Client: How does a nanobody grip a site where aromatic rings and strand backbone lie among charged side chains? My target is a Streptomyces DNA/RNA non-specific endonuclease.

Target: MPGYRDLPSGNRARGHLIGFAMGGSNKDTRNFVPMYQTANDRMFKKAEKVVVDSIKSGGCQFVQVSPVYGDPDSAIPTKLRFFSFGTEEVRCEFDNNLKATYKCW

Starting nanobody: ELQLVESGGGLVQAGGSLTVSCAASGRTFSDFHMGWSRQAPGKERELVAVISIDGKAYYADTVKGRFTISRDNAKNTLYLQMNSLKPEDTAMYYCAAKRKGGLVPAYWGQGTQVTVSG

The two are predicted to dock like this:
């Protein structure tokens, strides 16, 4: 995975680009981006878990996760945008850094 | 297996209307949540509208009030009625089907091109 080893040792993760718009499989390497572990954990807790729990309860959820590159030469996205339409509406943006700041609407 | 084939794309003037369709075959269409996505040249594919097995519809903010998703389970067909079209709606439009309980779509169509001029 390009950029993965540029992350701090001990704070590296493979972030899933789960998305209807991506057309990809969870096993396809093109569906992963390098993430700080703290940012990846924050994205799961604040967004992905809401979607997974909704689906487990019989809800309709479609998900799109989009990387945002502040540096076009970097393989590490500076943000992840998480959208889900359905029974639960989720709209969040996660900073891909050690602080793992985020915003949901 | 579910096979999805989109149709109804074409060239339309800004402000105009167009309906695209997605015909399903091979499995029971009524067992799937359905959706439309689109991809413009040089951009990421994006969700446009989704409709649940039970017929409840959800829309992206960029198309709310202009687009209507619907399904006809007797005809195994998904529809997207697009009104008040803008040049930024120009894209390849894709149909997708997701199983109840699935996280990602299991089946995709090949797409139909919508071009909005003007």
């Amino acid at each position: 995975m390009p950029g993965y080893r540029d992350l701090p040792s001990g704070n590296r993760a493979r972030g899933h680009l789960i998305g209807f718009a991506m057309g990809g499989s969870n096993k396809d390497t093109r569906n992963f981006v390098p993430m700080y572990q703290t940012a990846n954990d924050r994205m799961f807790k604040k967004a992905e878990k809401v979607v997974v729990d909704s689906i487990k309860s019989g809800g309709c959820q479609f998900v799109q996760v989009s990387p945002v590159y502040g540096d076009p030469d970097s393989a590490i996205p500076t943000k992840l945008r998480f959208f889900s339409f359905g029974t639960e509406e989720v709209r969040c943006e996660f900073d891909n850094n050690l602080k793992a700041t985020y915003k949901c609407w | 297996e579910l096979q999805l084939v989109e149709s109804g794309g074409g060239l339309v003037q800004a402000g105009g209307s167009l309906t695209v369709s997605c015909a399903a075959s091979g499995r029971t269409f009524s067992d799937f949540h359905m959706g439309w996505s689109r991809q413009a040249p040089g951009k990421e594919r994006e969700l446009v509208a989704v409709i649940s097995i039970d017929g409840k519809a959800y829309y992206a903010d960029t198309v709310k009030g202009r687009f209507t998703i619907s399904r006809d389970n007797a005809k195994n067909t998904l529809y997207l009625q697009m009104n008040s079209l803008k040049p930024e709606d120009t894209a390849m439009y894709y149909c997708a089907a997701k199983r109840k309980g699935g996280l990602v779509p299991a089946y995709w169509g090949q797409g139909t091109q919508v071009t909005v001029s003007g």

Consultant: It has to cover greasy surface while leaving polar groups with partners. Every structure and outcome here is a model's prediction, with no experiment behind it. Numbering is sequential along each chain, without an antibody scheme.

Client: Binder A57 and R99 have no steady target contacts. Is binding worse or better with A57T+R99P?

Consultant: Worse, as predicted. Neither replacement engages, and binder Y58 loses target T87. Proline may constrain CDR3, but the contacts give no clear cause.

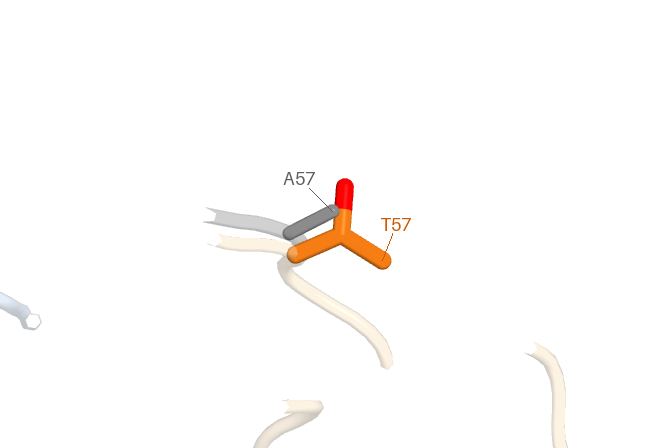
A57T, with no target residue near enough to draw; close-ups show old side chains gray, new ones orange and target residues blue. Only one of the repeated predictions is pictured each time, with dashes for its possible hydrogen bonds; a bond that most other predictions lack is treated as absent in the text.

Client: Binder G35 grazes target F62, while K98 rests against that ring and hydrogen-bonds to target Q61's backbone. What happens with G35I+K98F?

Consultant: Predicted binding gets much weaker, with no reliable pose. Isoleucine may crowd the ring, and phenylalanine cannot supply lysine's side-chain hydrogen bond.

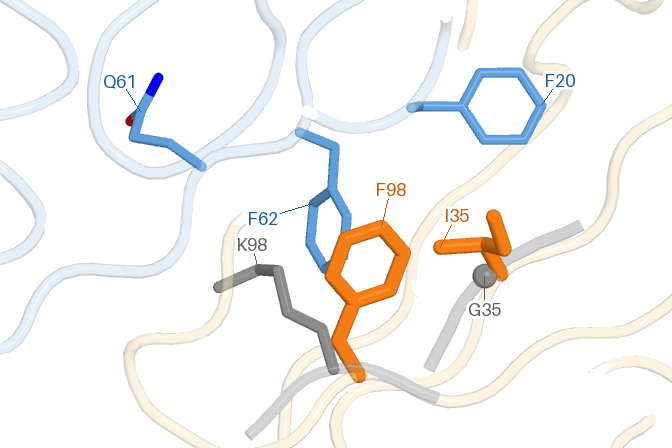
G35I+K98F beside target F20, Q61 and F62.

Client: Binder Y58, in CDR2, covers target F85, G86 and T87; L103, in CDR3, brushes target I18, V51 and I55. Does Y58E+L103Q strengthen, weaken or preserve binding?

Consultant: Weakens it greatly, by this estimate. No dependable pose emerges, perhaps because both polar replacements face greasy surface.

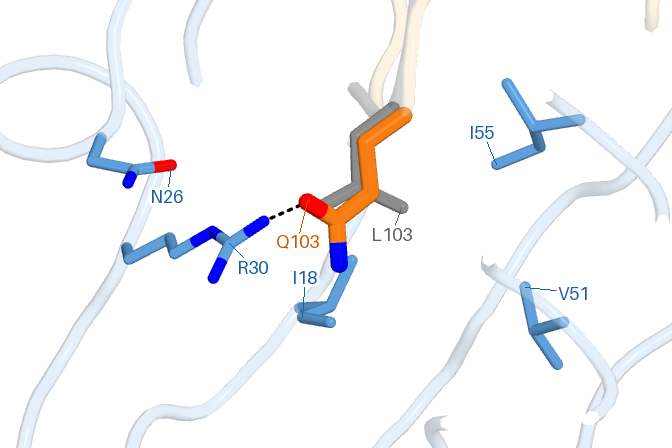
L103Q near target I18, V51 and I55.

Client: Binder M34 skims target F62, and G102 skims target I55. Tell me whether M34V+G102L binds better or worse than the running best.

Consultant: Far worse, by prediction, and its placement is uncertain. Altered core packing or lost loop flexibility could be responsible.

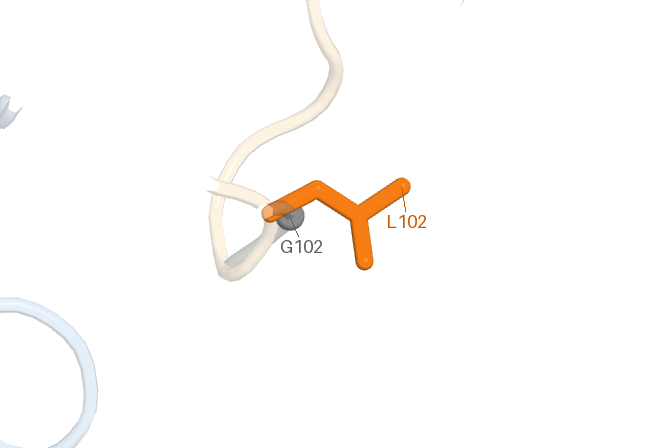
G102L laid onto the earlier pose, with no target residue close enough to draw.

Client: Binder Y58 lies against target F85 through T87, and G101 grazes target I55. Is binding impaired by Y58T+G101D?

Consultant: Yes, impaired in the model. Without a trustworthy pose, contacts cannot explain why.

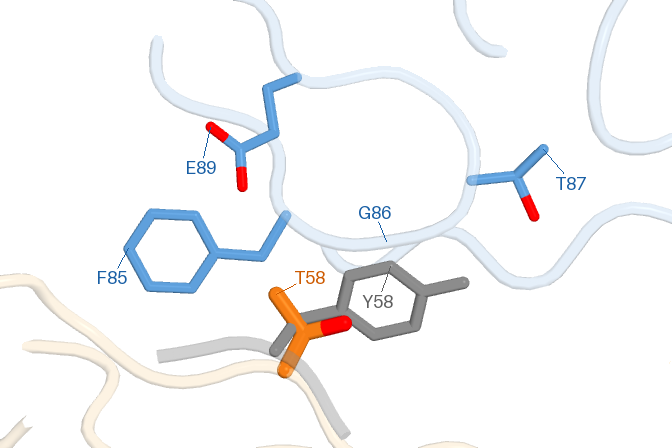
Y58T beside target F85, G86, T87 and E89.

Client: Binder S52 touches target C60, and Y58 the target's F85 patch. Is binding worse or better with S52M+Y58N?

Consultant: Much worse, as computed, with no settled pose. Methionine might not fit serine's space, though either edit could contribute.

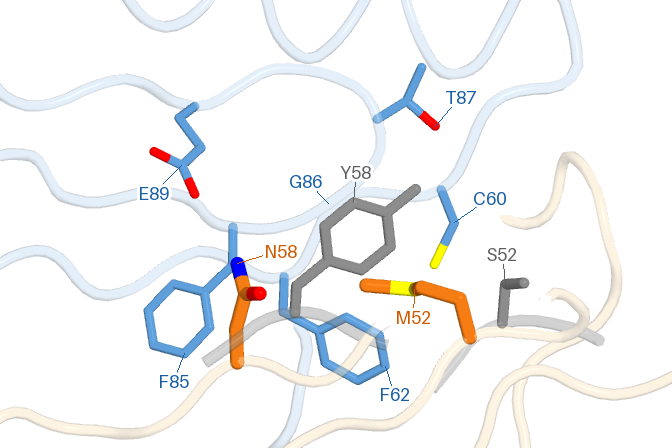
S52M+Y58N near target C60, F62 and F85.

Client: Binder G35 only brushes target F62, as L103 does target I18, V51 and I55. What happens if we go with G35A+L103F?

Consultant: Predicted binding improves, and this becomes the running best. A35 now meets target F62, while F103 presses against target I18, V52 and I55. A methyl and a ring plausibly fill hydrophobic gaps, though their contributions cannot be separated.

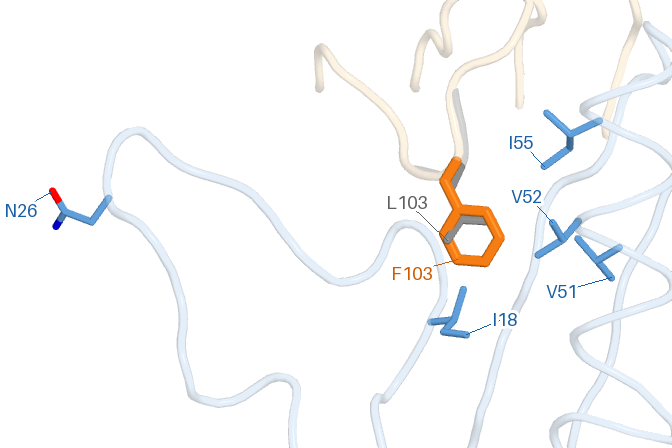
L103F among target I18, V52 and I55.

Client: Binder A35 and P105 both contact target F62. What is your best estimate for A35G+P105L?

Consultant: It weakens binding sharply, by this estimate, leaving no reliable pose. Removing the methyl and proline's rigidity may unsettle the ring's seat.

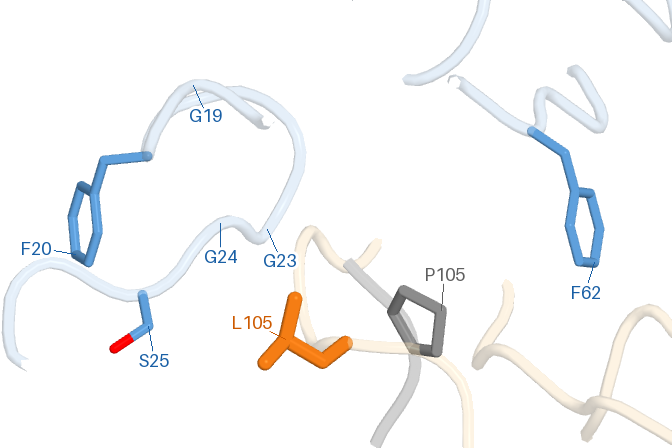
P105L near target F20, G23 and F62.

Client: Binder H33, in CDR1, contacts target C60 and F62; V104 grazes target M22. Does H33Y+V104E leave binding better or worse?

Consultant: Better, by prediction, so both edits carry forward. In a shifted pose, Y33 lies against target C60 and G86 and hydrogen-bonds to target T87, while E104 has no steady partner. Binder Y58 gains contacts including a bond to target G86's backbone; binder E44, L47 and S52 lose target S66, V63 and C60, respectively. Tyrosine's longer reach may help, but this round doesn't isolate it.

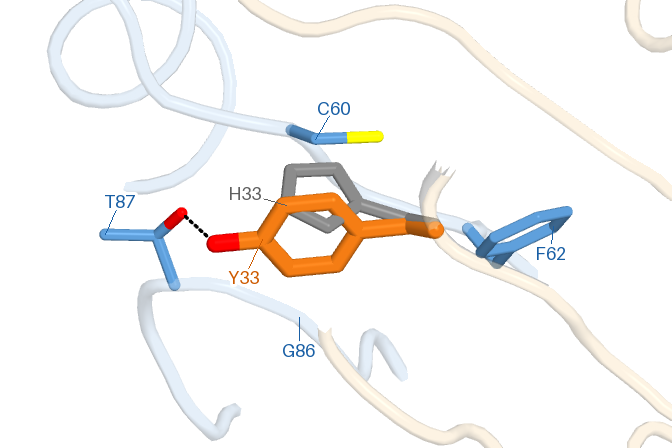
H33Y with target C60, F62, G86 and T87, the old binder laid onto the new pose.

Client: Binder Y58 now covers target F85, G86 and E89, and F103 covers target A21, M22, V52, I55 and K56. Is binding impaired by Y58N+F103V?

Consultant: No, it's predicted to be preserved, and the running best stays. N58 keeps target F85, E89 and the G86 bond, so a ring seems dispensable there. V103 makes only glancing contacts, and why that costs so little is unclear.

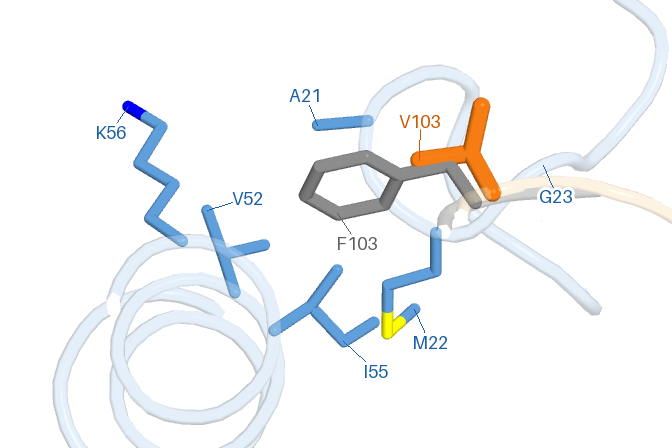
F103V beside target A21, M22, V52, I55 and K56.

Client: Binder G102 skims target I55, beside F103's patch of helix and loop. Is binding worse or better with G102I+F103V?

Consultant: Far worse, as modelled. I102 reaches target K56 and binder K100 gains target G58, but V103 merely brushes target I55. Since valine is tolerated in the previous round, suspicion falls on losing glycine's flexibility.

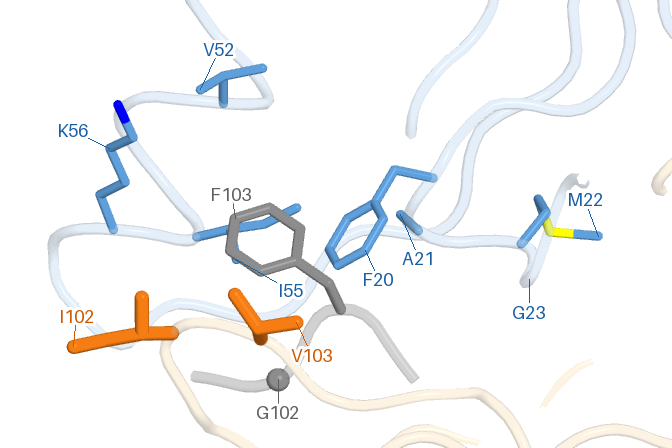
G102I+F103V near target M22, I55 and K56.

Client: Binder Y58 and K98 hydrogen-bond to the backbone of target G86 and Q61, respectively. What happens with Y58N+K98R?

Consultant: Computed binding gets much weaker. The pose shifts and both bonds disappear, along with contacts to target M22, Q64 and W105. N58 retains target F85, and R98 target C60 and F62. Given asparagine's earlier tolerance, arginine's broad tip may be the poor fit.

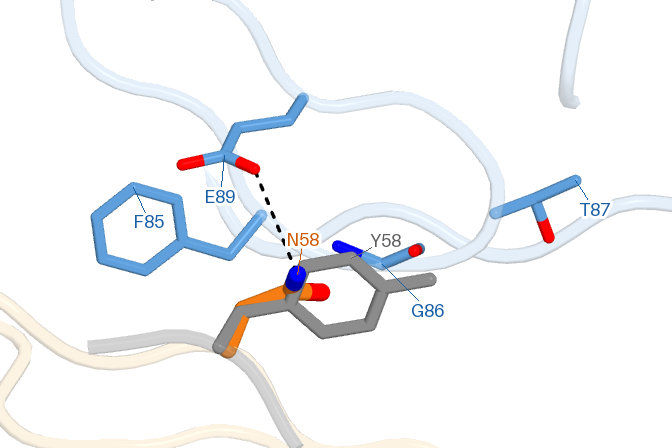
Y58N beside target F85, G86, T87 and E89.

Client: Binder A35 meets target F62, and G101 bonds backbone to backbone with target G59. Does A35L+G101N strengthen, weaken or preserve binding?

Consultant: Weakens it greatly, by this estimate, with no convincing pose. Leucine may overfill alanine's space, and asparagine may distort the loop.

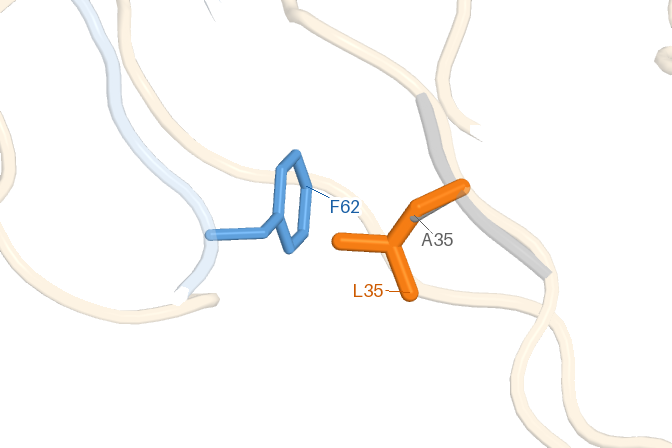
A35L laid onto the earlier pose, beside target F62.

Client: Binder Y33 hydrogen-bonds to target T87, and K98 to target Q61. Tell me how Y33H+K98S compares with the running best.

Consultant: Far worse, by prediction. The pose is unresolved; both shorter side chains may fall short of their partners.

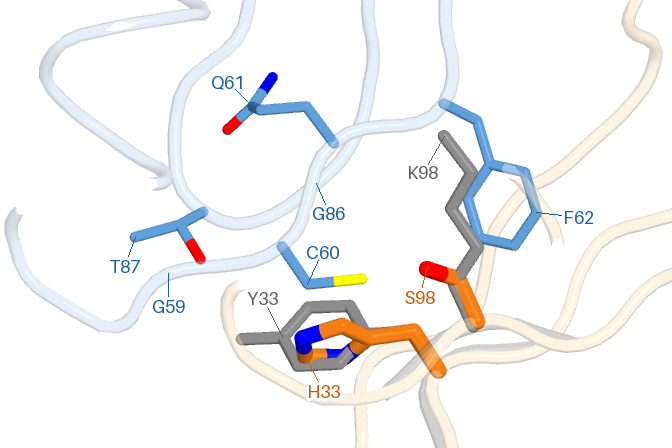
Y33H+K98S laid onto the earlier pose, near target C60, Q61, F62 and T87.

Client: Binder R99 grazes target C60, while F103 bridges the target's M22 loop and I55 helix. Is binding impaired by R99L+F103L?

Consultant: Yes, severely, in the model, and no dependable pose remains. With valine tolerated once at binder position 103, ring loss alone is a doubtful explanation.

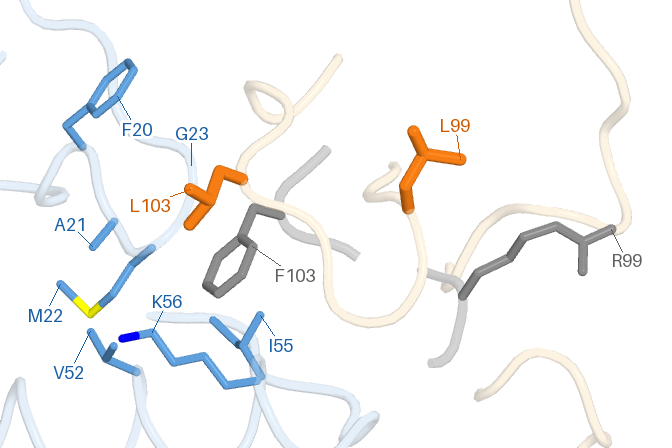
R99L+F103L with target M22, V52, I55 and K56.

Client: Binder Y58 bonds to target G86, and R99 skims target C60. Is binding worse or better with Y58M+R99F?

Consultant: Neither; it's predicted to be about unchanged, and the running best stays. M58 covers target F85, G86 and E89 without the bond, while F99 still only skims target C60. Packing may suffice at binder position 58.

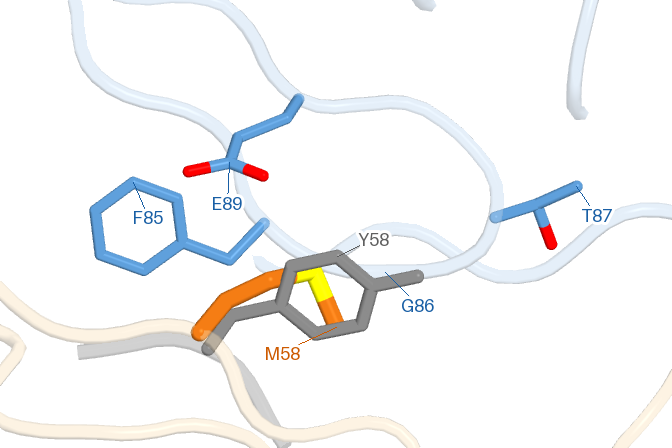
Y58M beside target F85, G86 and E89.

Client: Binder K98 engages target C60, Q61 and F62; G102 brushes target I55. What happens with K98Y+G102M?

Consultant: Predicted binding gets far weaker. In a different pose, Y98 has no steady contact, while M102 meets target F62 and F83 and its backbone bonds to target Q64 and R91. These contacts apparently cannot replace the original arrangement.

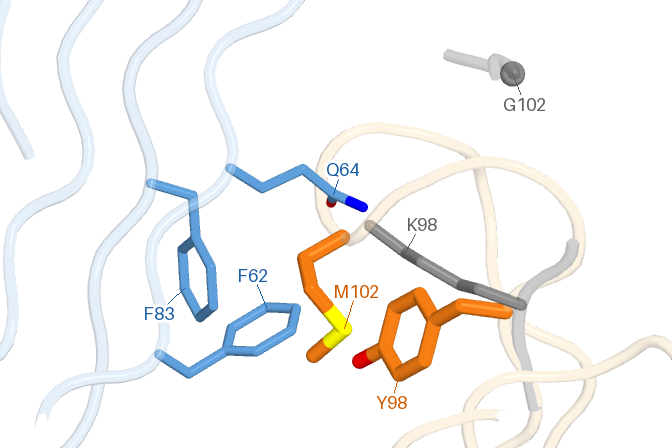
K98Y+G102M with target F62, Q64 and F83, the old binder laid onto the new pose.

Client: Binder A35 and K98 both lean on target F62. Could you give me your estimate for A35L+K98R?

Consultant: Binding weakens greatly, by this estimate. No credible pose appears, possibly because the larger side chains crowd that ring.

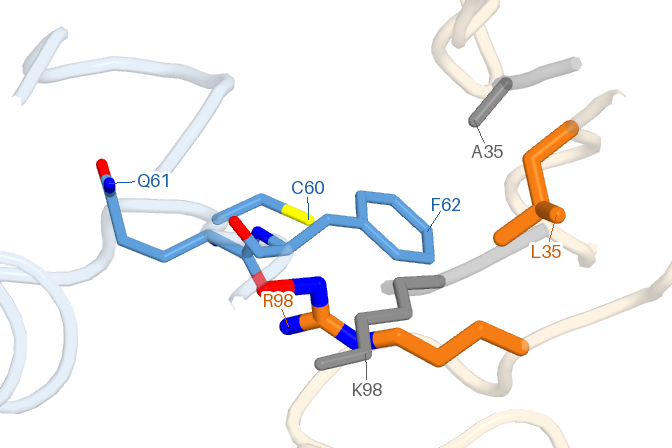
A35L+K98R near target C60, Q61 and F62.

Client: Binder Y59's backbone bonds to target R91, and G102 grazes target I55. Does Y59L+G102M leave binding better or worse?

Consultant: Much worse, as computed. Both contacts persist, but binder F103 loses target M22. That hardly explains the drop; loop strain or disturbed internal packing might.

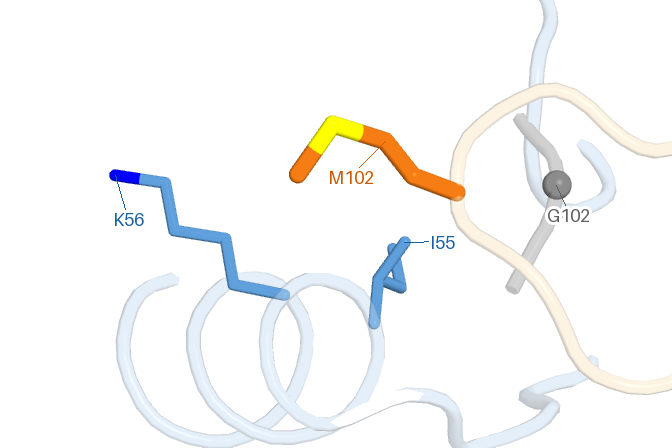
G102M beside target I55 and K56.

Client: Which design is best overall?

Consultant: The one carrying H33Y+G35A+L103F+V104E. Its predicted binding is far better than the start's, with moderate confidence in the interface.

Its sequence: ELQLVESGGGLVQAGGSLTVSCAASGRTFSDFYMAWSRQAPGKERELVAVISIDGKAYYADTVKGRFTISRDNAKNTLYLQMNSLKPEDTAMYYCAAKRKGGFEPAYWGQGTQVTVSG

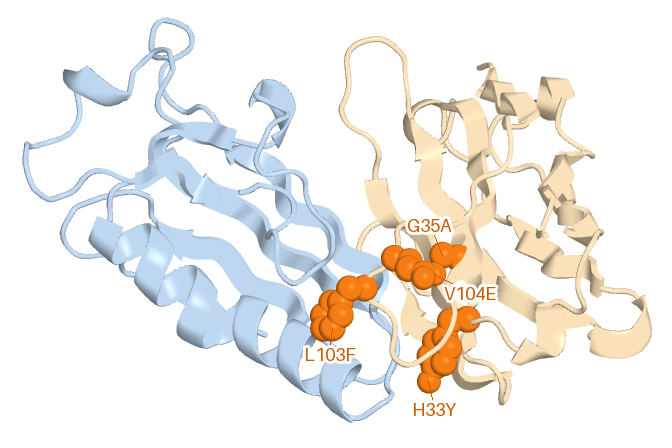
The final complex, target pale blue and binder pale orange, with side chains that differ from the start as orange spheres.

Client: What does this target want from a binder?

Consultant: The predictions favor snug hydrophobic cover over target F62 and F85, from binder A35, L47 and V50, ringed by polar contacts. These include binder Y33 to target T87, binder K98 and G101 to target backbone, and a salt bridge from binder D61 to target R91. Binder Y58 and F103 extend the packing, though some pairings tolerate asparagine or methionine at 58 and valine at 103.

They also favor avoiding bulk at binder position 35, replacement of K98, and loss of the CDR3 glycines at 101 and 102. Because the edits come in pairs, each preference remains an inference.